The target is a colicin immunity protein from Enterobacterales.

Target sequence: MSIYLKDYIDSFIEKKITADEFADSYMSKWKCERDGNLLEKDEDHLSELLSSTFCLADMYNPDDDREEYELNEDQLRDGINKLVLDYLTKK

Starting nanobody, numbered sequentially along the chain: QVQLVESGGGLVRTGGSLRLSCAASGSSIYILLSKWYRQAPGLQREWIATIMRSGIIYYASSVEGRFTGSRENEETVYLYLNNLEPEDTAVYYCEVMVLRNLEYYWGQGTQVTVSS

Predicted structure:
Amino acid sequence: MSIYLKDYIDSFIEKKITADEFADSYMSKWKCERDGNLLEKDEDHLSELLSSTFCLADMYNPDDDREEYELNEDQLRDGINKLVLDYLTKK
Amino acid sequence: QVQLVESGGGLVRTGGSLRLSCAASGSSIYILLSKWYRQAPGLQREWIATIMRSGIIYYASSVEGRFTGSRENEETVYLYLNNLEPEDTAVYYCEVMVLRNLEYYWGQGTQVTVSS
Repeated sequence: MSIYLKDYIDSFIEKKITADEFADSYMSKWKCERDGNLLEKDEDHLSELLSSTFCLADMYNPDDDREEYELNEDQLRDGINKLVLDYLTKK
Repeated sequence: QVQLVESGGGLVRTGGSLRLSCAASGSSIYILLSKWYRQAPGLQREWIATIMRSGIIYYASSVEGRFTGSRENEETVYLYLNNLEPEDTAVYYCEVMVLRNLEYYWGQGTQVTVSS
């Protein structure tokens, strides 16, 4: 039951929060829900969206020293948009 | 604990293909993300691909179009190396993050040698 993580993703997709705010906060919220055993109750498609979003957030780097494997804000948002679309179409 | 093993390397001719394998073992293994790196003698380690649980895959520009990643299951990912060139000669390493503790693990690497 991780509706708060999903709502937070939607806020980032809708540009209500910046990538800097989103990436660290999302990972922190995800870990809190994991430690509270809330993530184990999520349906498989939702679980995949939420854990994959964590992986993208972990690769986010806003700075000029970004490595090729790291993501800027546009790449982070594009990746998460793709995950959300896949989630909505898989039911 | 978690043990990670790369395999599938070998000697091939220019234009050849190989399939590299990255397999994690241990209790309750679930790979969230894997990254492939390579290192040629005397050079810096180079990132080449990231394969996510979701099926999203990112490639370094140096290998895009020639290399293809895939997730076989929760414990195993593959990297298909096609149209290999001598400059692809390197030890290939897999780094994985597992769901249980969000820790990264590395394997020992697998040697790929491309001859002309």

All structures and outcomes here are computed predictions, and none has been tested in the laboratory.

Q: What happens when the binder's Leu32, in CDR1, becomes Ile?

A: Leu32→Ile is predicted to be helpful and is carried into the baseline, the best design so far. Both side chains rest against the target's helical Ser51 and Cys55. The difference appears nearby, where binder Arg53 gains hydrogen bonds to target Ser47, so the new shape may let the neighbouring loop settle better.

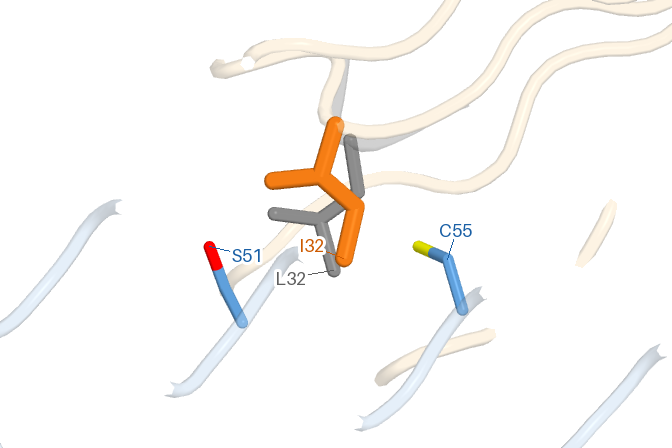
Leu32→Ile beside target Ser51 and Cys55, with the old side chain gray, the new one orange and the target's residues blue. Only one of the repeated predictions is pictured each time, with dashes for its possible hydrogen bonds; only those that persist from model to model count as bonds in the text.

Q: How does the binder fare with Arg53→Ile in CDR2?

A: The modelled interface deteriorates, and Arg53 stays. Arginine hydrogen-bonds to the target's Ser47 and Ser51 while lying against Glu48. Isoleucine keeps only the Glu48 contact. This polar stretch of helix probably needs a long side chain that can donate hydrogen bonds.

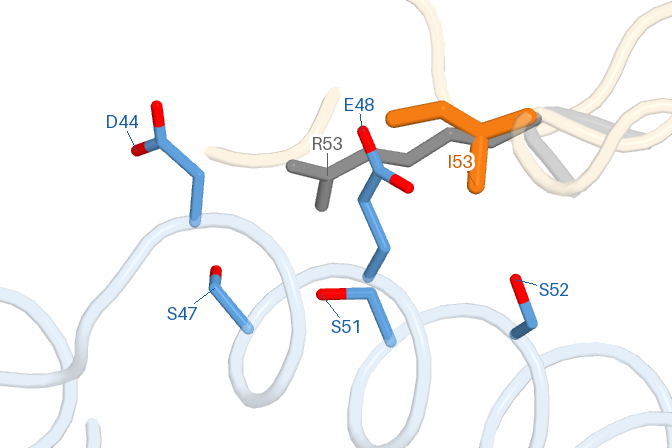
Arg53→Ile with target Ser47, Glu48 and Ser51.

Q: What does Tyr104→His do in the binder's CDR3?

A: It is predicted to be harmless but no gain, so the baseline stands. Tyrosine hydrogen-bonds to the target's Asp58, whereas histidine makes no consistent contact. That bond seems dispensable in this mutant.

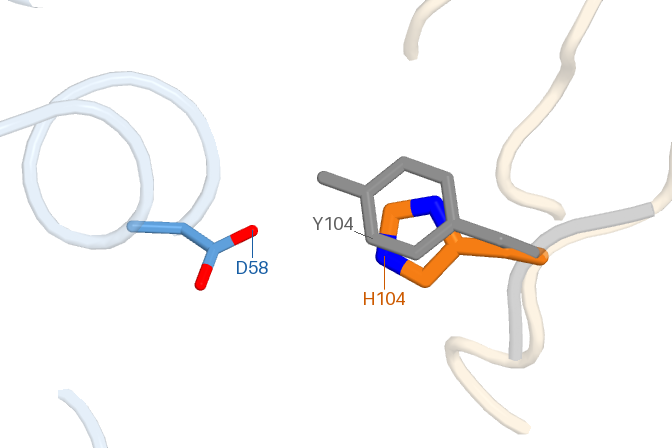
Tyr104→His near target Asp58.

Q: And Tyr104→Asp at the same binder position?

A: The modelled interface is about as good as before, and tyrosine is retained. The bond to target Asp58 disappears again. An acid might be expected to repel Asp58, but this short one makes no lasting contact and may simply be too far away.

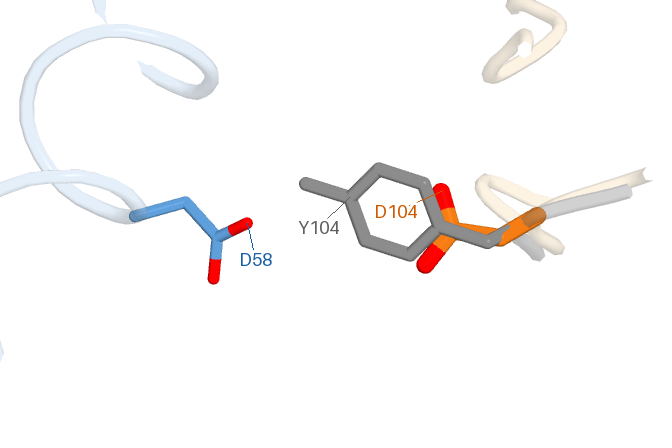
Tyr104→Asp near target Asp58.

Q: What follows from Met52→Leu in the binder's CDR2?

A: The modelled interface improves, and this mutant becomes the baseline. Leucine keeps methionine's contacts with the target's Ser52 and Leu56 and adds Cys55, while binder Ser54 comes against target Glu48. A compact, branched hydrophobic side chain may sit more snugly on this helix than a flexible one.

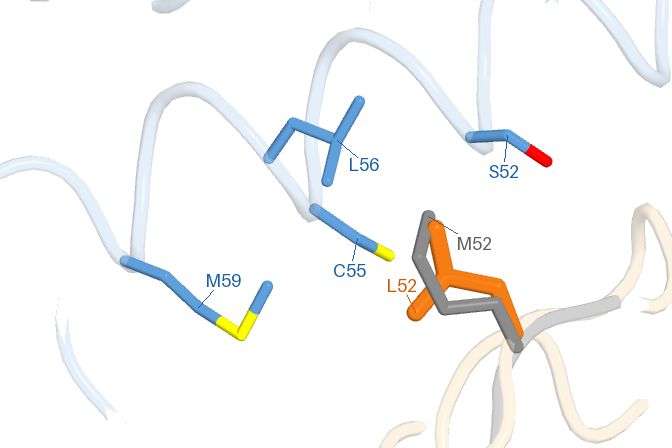
Met52→Leu with target Ser52, Cys55 and Leu56.

Q: What if the binder takes Ile32→Pro in CDR1 together with Leu102→Ile in CDR3?

A: The pair is predicted to make little difference and is not kept. Proline touches target Cys55 but not Ser51, and Ile102 meets the same target Trp30, Lys31 and Phe54 as leucine. Binder Arg53 loses target Ser47, while binder Tyr30 bonds to target Ser51 and binder Leu33 touches target Met59. Gains and losses may cancel, but the two changes cannot be judged separately.

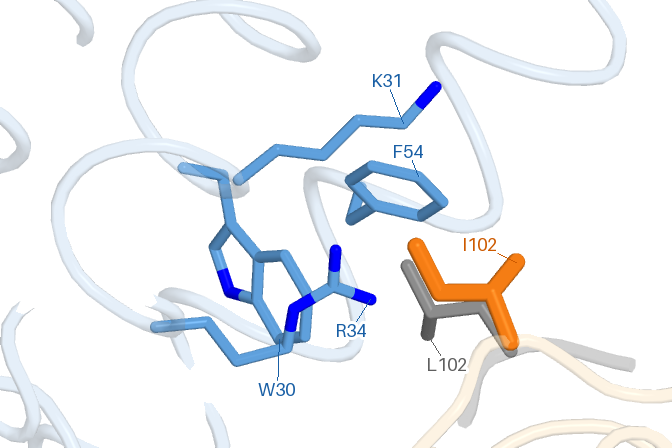
Leu102→Ile with target Trp30, Lys31 and Phe54.

Q: How do Ser54→Ala and Ile56→Leu, both in the binder's CDR2, work together?

A: They are predicted to be helpful, and both join the baseline. Alanine preserves serine's contact with target Glu48 and its backbone hydrogen bond to target Ser52, so the hydroxyl seems unnecessary. Binder residue 56 moves from the target's helical Lys82 and Leu83 to Gly79 and Leu83, perhaps using the room beside glycine. Binder Ile32 loses target Ser51. This mutant alone cannot say which change matters.

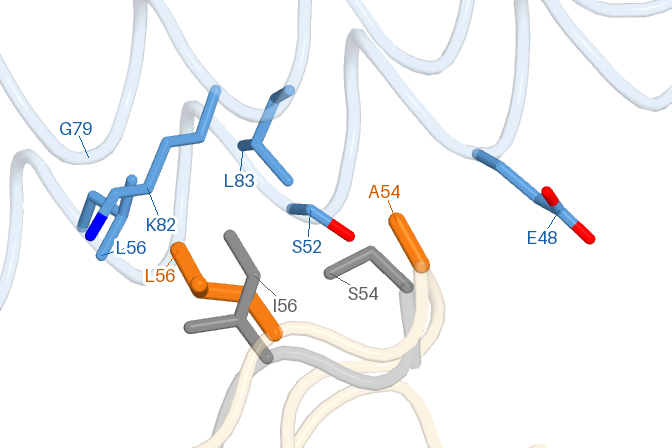
Ser54→Ala and Ile56→Leu with target Glu48, Ser52, Gly79, Lys82 and Leu83.

Q: What is the effect of Tyr58→Lys in the binder's CDR2?

A: It is predicted to be harmful, so Tyr58 remains. The ring lies against the target's Leu56, whereas lysine reaches Tyr69 and Leu71 in a target loop. The binder shifts, its Ile32 leaves target Cys55, and its Arg53 loses the bonds to target Ser47. A slender, charged side chain is probably a poor cover for this hydrophobic surface.

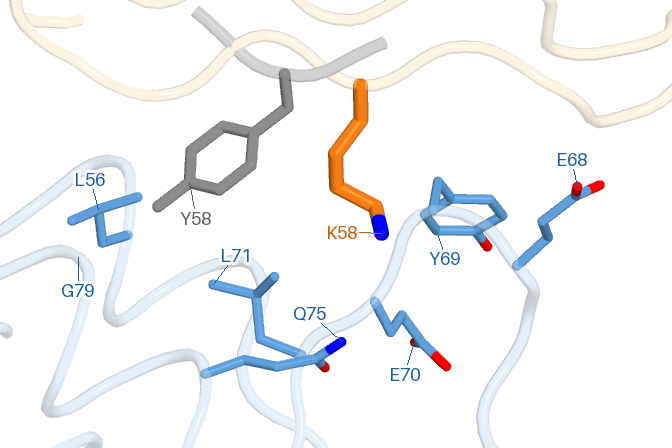
Tyr58→Lys with target Leu56, Tyr69 and Leu71.

Q: What comes of Ala54→His in the binder's CDR2?

A: The modelled interface deteriorates sharply, and alanine stays. Histidine still touches target Glu48, reaches Leu83 and hydrogen-bonds to Asp86, but the backbone bond to target Ser52 is gone. The ring may hold the loop away from that serine, a cost its added contacts do not repay.

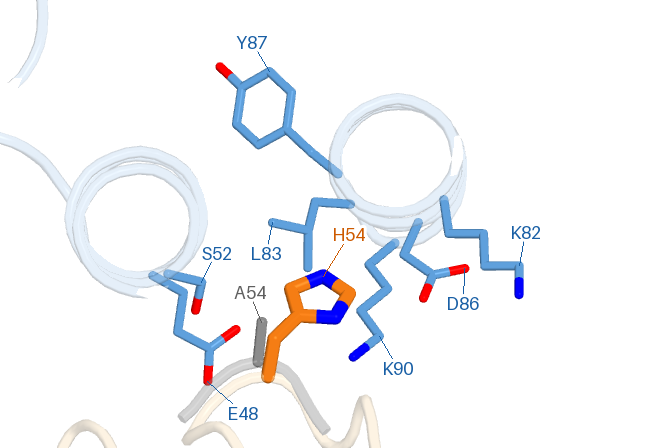
Ala54→His with target Glu48, Ser52, Leu83 and Asp86.

Q: What happens with the binder's Leu33→Tyr in CDR1 plus Leu56→Tyr in CDR2?

A: The combination is predicted to be very harmful and is dropped. Tyr33 keeps target Cys55 and adds Asp58. Tyr56 gives up target Gly79, lies along Lys82 and Leu83, and hydrogen-bonds to Asp86. The binder's CDR3 also gains contact with target Arg34. The rings may be too bulky, but the contacts do not show which is responsible.

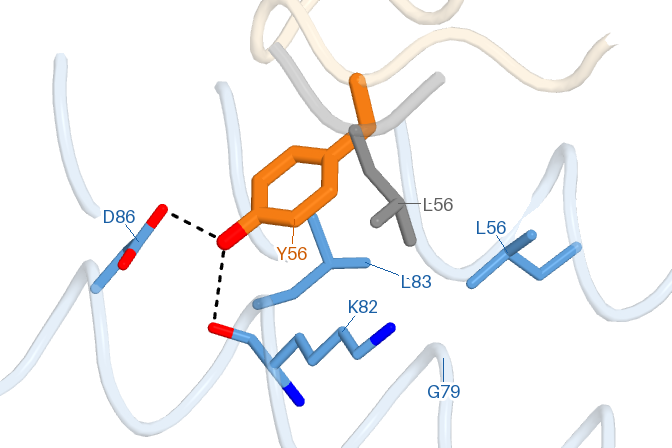
Leu56→Tyr with target Gly79, Lys82, Leu83 and Asp86.

Q: What does Tyr104→Phe do in the binder's CDR3?

A: The modelled interface deteriorates, and the baseline keeps tyrosine. Without the hydroxyl there is no bond to target Asp58. The binder also shifts, separating its Ile32 from target Cys55 and its Thr50 from target Met59. Histidine and aspartate lost the same bond harmlessly, so that loss is not a sufficient explanation. The position may simply prefer a polar group.

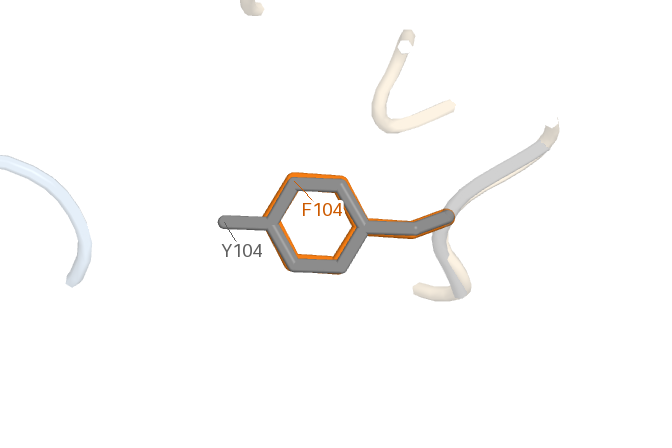
Tyr104→Phe with the old binder laid onto the new pose and no target residue close enough to draw.

Q: How does the binder respond to Ala54→Leu in CDR2?

A: A large deterioration is predicted, so alanine is retained. Like histidine, leucine touches the target's Glu48, Leu83 and Asp86 and forfeits the backbone bond to Ser52. Binder Arg53 gains a salt bridge to target Glu48 but loses contact with the side chain of Ser47. A similar result from such different residues points to size as the likely problem.

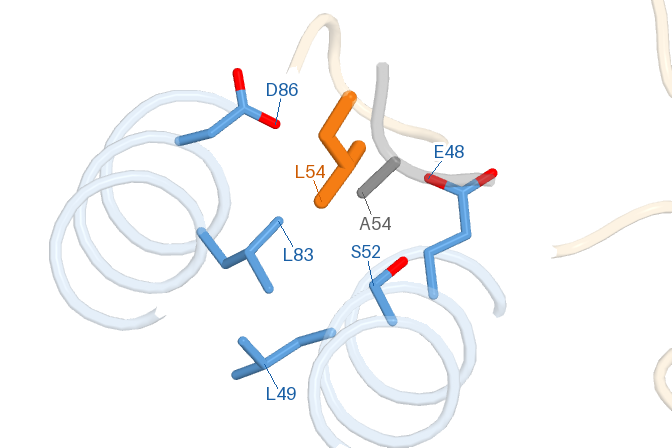
Ala54→Leu with target Glu48, Ser52, Leu83 and Asp86.

Q: What about reversing a charge in the binder's CDR3 with Arg100→Glu?

A: The change is predicted to be harmless, with no benefit, and is not adopted. Either residue only grazes the target's Arg34, although binder Leu102 now touches that arginine. Opposite charges might attract, but position 100 is probably too peripheral for this to count.

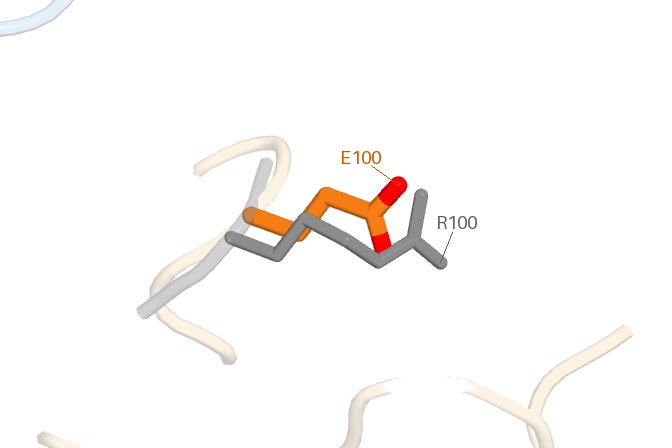
Arg100→Glu, with no target residue close enough to draw.

Q: What results from Leu56→Lys in the binder's CDR2?

A: It is predicted to be severely harmful, and leucine stays. Leucine sits against the target's Gly79 and Leu83, but the lysine mutant cannot be placed on the target reliably, so its contacts are unknown. Plausibly, a positive charge is unwelcome on a nonpolar patch beside target Lys82.

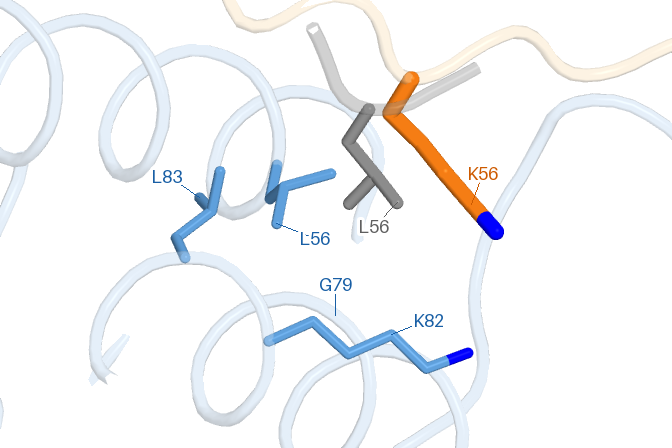
Leu56→Lys with target Gly79, Lys82 and Leu83.

Q: What if the binder's CDR2 regains its original residue through Leu52→Met?

A: The modelled interface deteriorates, and Leu52 is kept. Both residues touch the target's Ser52 and Leu56 in this comparison, and some contacts even appear elsewhere, so the contacts do not account for the decline. The result does agree with the earlier preference for leucine.

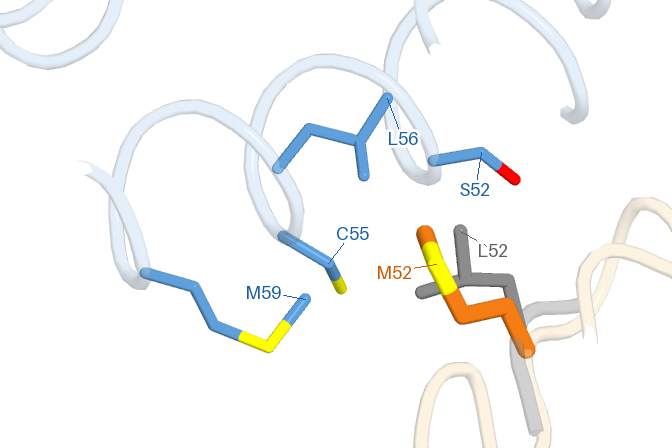
Leu52→Met with target Ser52, Cys55 and Leu56.

Q: How does Ile32→Asn in the binder's CDR1 turn out?

A: It is predicted to be helpful and gives a new baseline. Isoleucine now touches only target Cys55. Asparagine keeps that contact and hydrogen-bonds to both the side chain and backbone of target Ser51, which probably suits this partly polar site. Binder Tyr58 gains target Met59, and the framework's Arg71 forms a salt bridge with target Glu48, though binder Glu74 brings a like charge close to it.

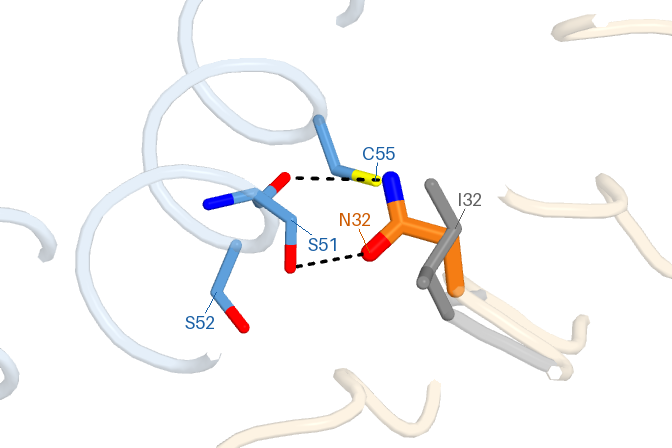
Ile32→Asn with target Ser51 and Cys55.

Q: What is the effect of Tyr30→His in the binder's CDR1?

A: The modelled interface is essentially unchanged, and the baseline stands. Neither ring makes a consistent contact with the target, which probably explains why the exchange matters so little.

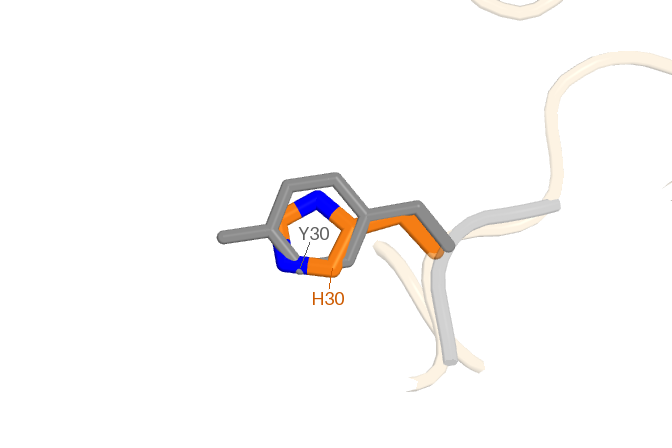
Tyr30→His, with no target residue close enough to draw.

Q: What happens when Leu56→Ile restores the original residue in the binder's CDR2?

A: It is predicted to be very harmful, so leucine remains. Both isomers touch the target's Gly79, Lys82 and Leu83, but binder Arg53 loses its hydrogen bonds to target Ser47 and Ser51 and forms a salt bridge with Glu48 instead. Branching nearer the backbone may reposition the loop. This suggests that leucine contributed to the earlier paired gain, although the baseline has since changed.

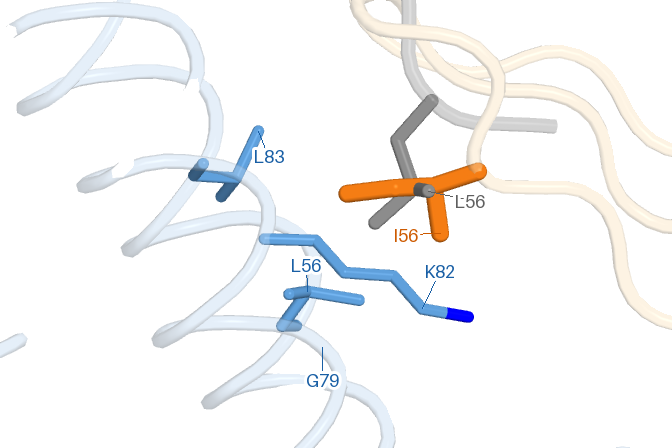
Leu56→Ile with target Gly79, Lys82 and Leu83.

The best design overall carries Leu32→Asn, Met52→Leu, Ser54→Ala and Ile56→Leu. Its interface is modelled with confidence and is predicted to be far better than the starting one.

Final sequence: QVQLVESGGGLVRTGGSLRLSCAASGSSIYINLSKWYRQAPGLQREWIATILRAGLIYYASSVEGRFTGSRENEETVYLYLNNLEPEDTAVYYCEVMVLRNLEYYWGQGTQVTVSS

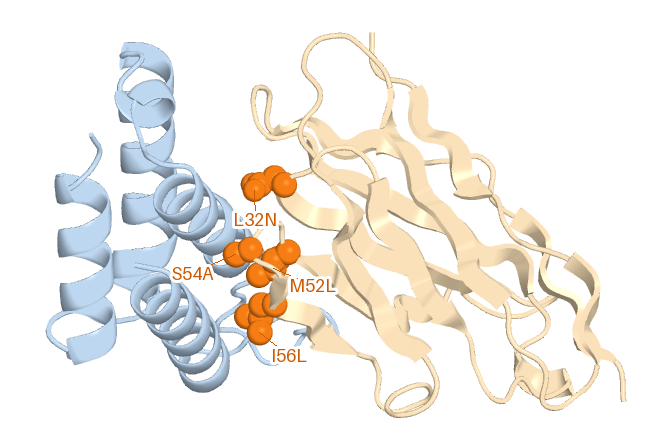
The whole final complex, with the target pale blue, the binder pale orange and side chains that differ from the start as orange spheres.

For this target, the predictions favor a closely fitted CDR2. That means leucine at binder position 52 against target Ser52, Cys55 and Leu56, leucine at 56 against target Gly79, Lys82 and Leu83, and tyrosine at 58 over target Leu56, Met59 and Leu71. Binder position 54 should be small, preserving its backbone bond to target Ser52. Around the target's Ser47 and Ser51, they favor hydrogen-bonding partners, namely binder Arg53 and Asn32.

Further contacts come from binder Leu99 and Leu102 at target Trp30, and from framework Trp47 and Ser61 at the target's Glu68 loop, though none was changed alone. Binder positions 30 and 100 tolerate the changes tried, and 104 accepts polar residues.

The predictions argue against bulk at binder position 54, isoleucine at 53 or 56, lysine at 56 or 58, methionine at 52, phenylalanine at 104, and tyrosines at 33 and 56 together. Every mutant that gains contact with target Asp86 fares worse, so extra contacts appear to be no substitute for a well-seated loop.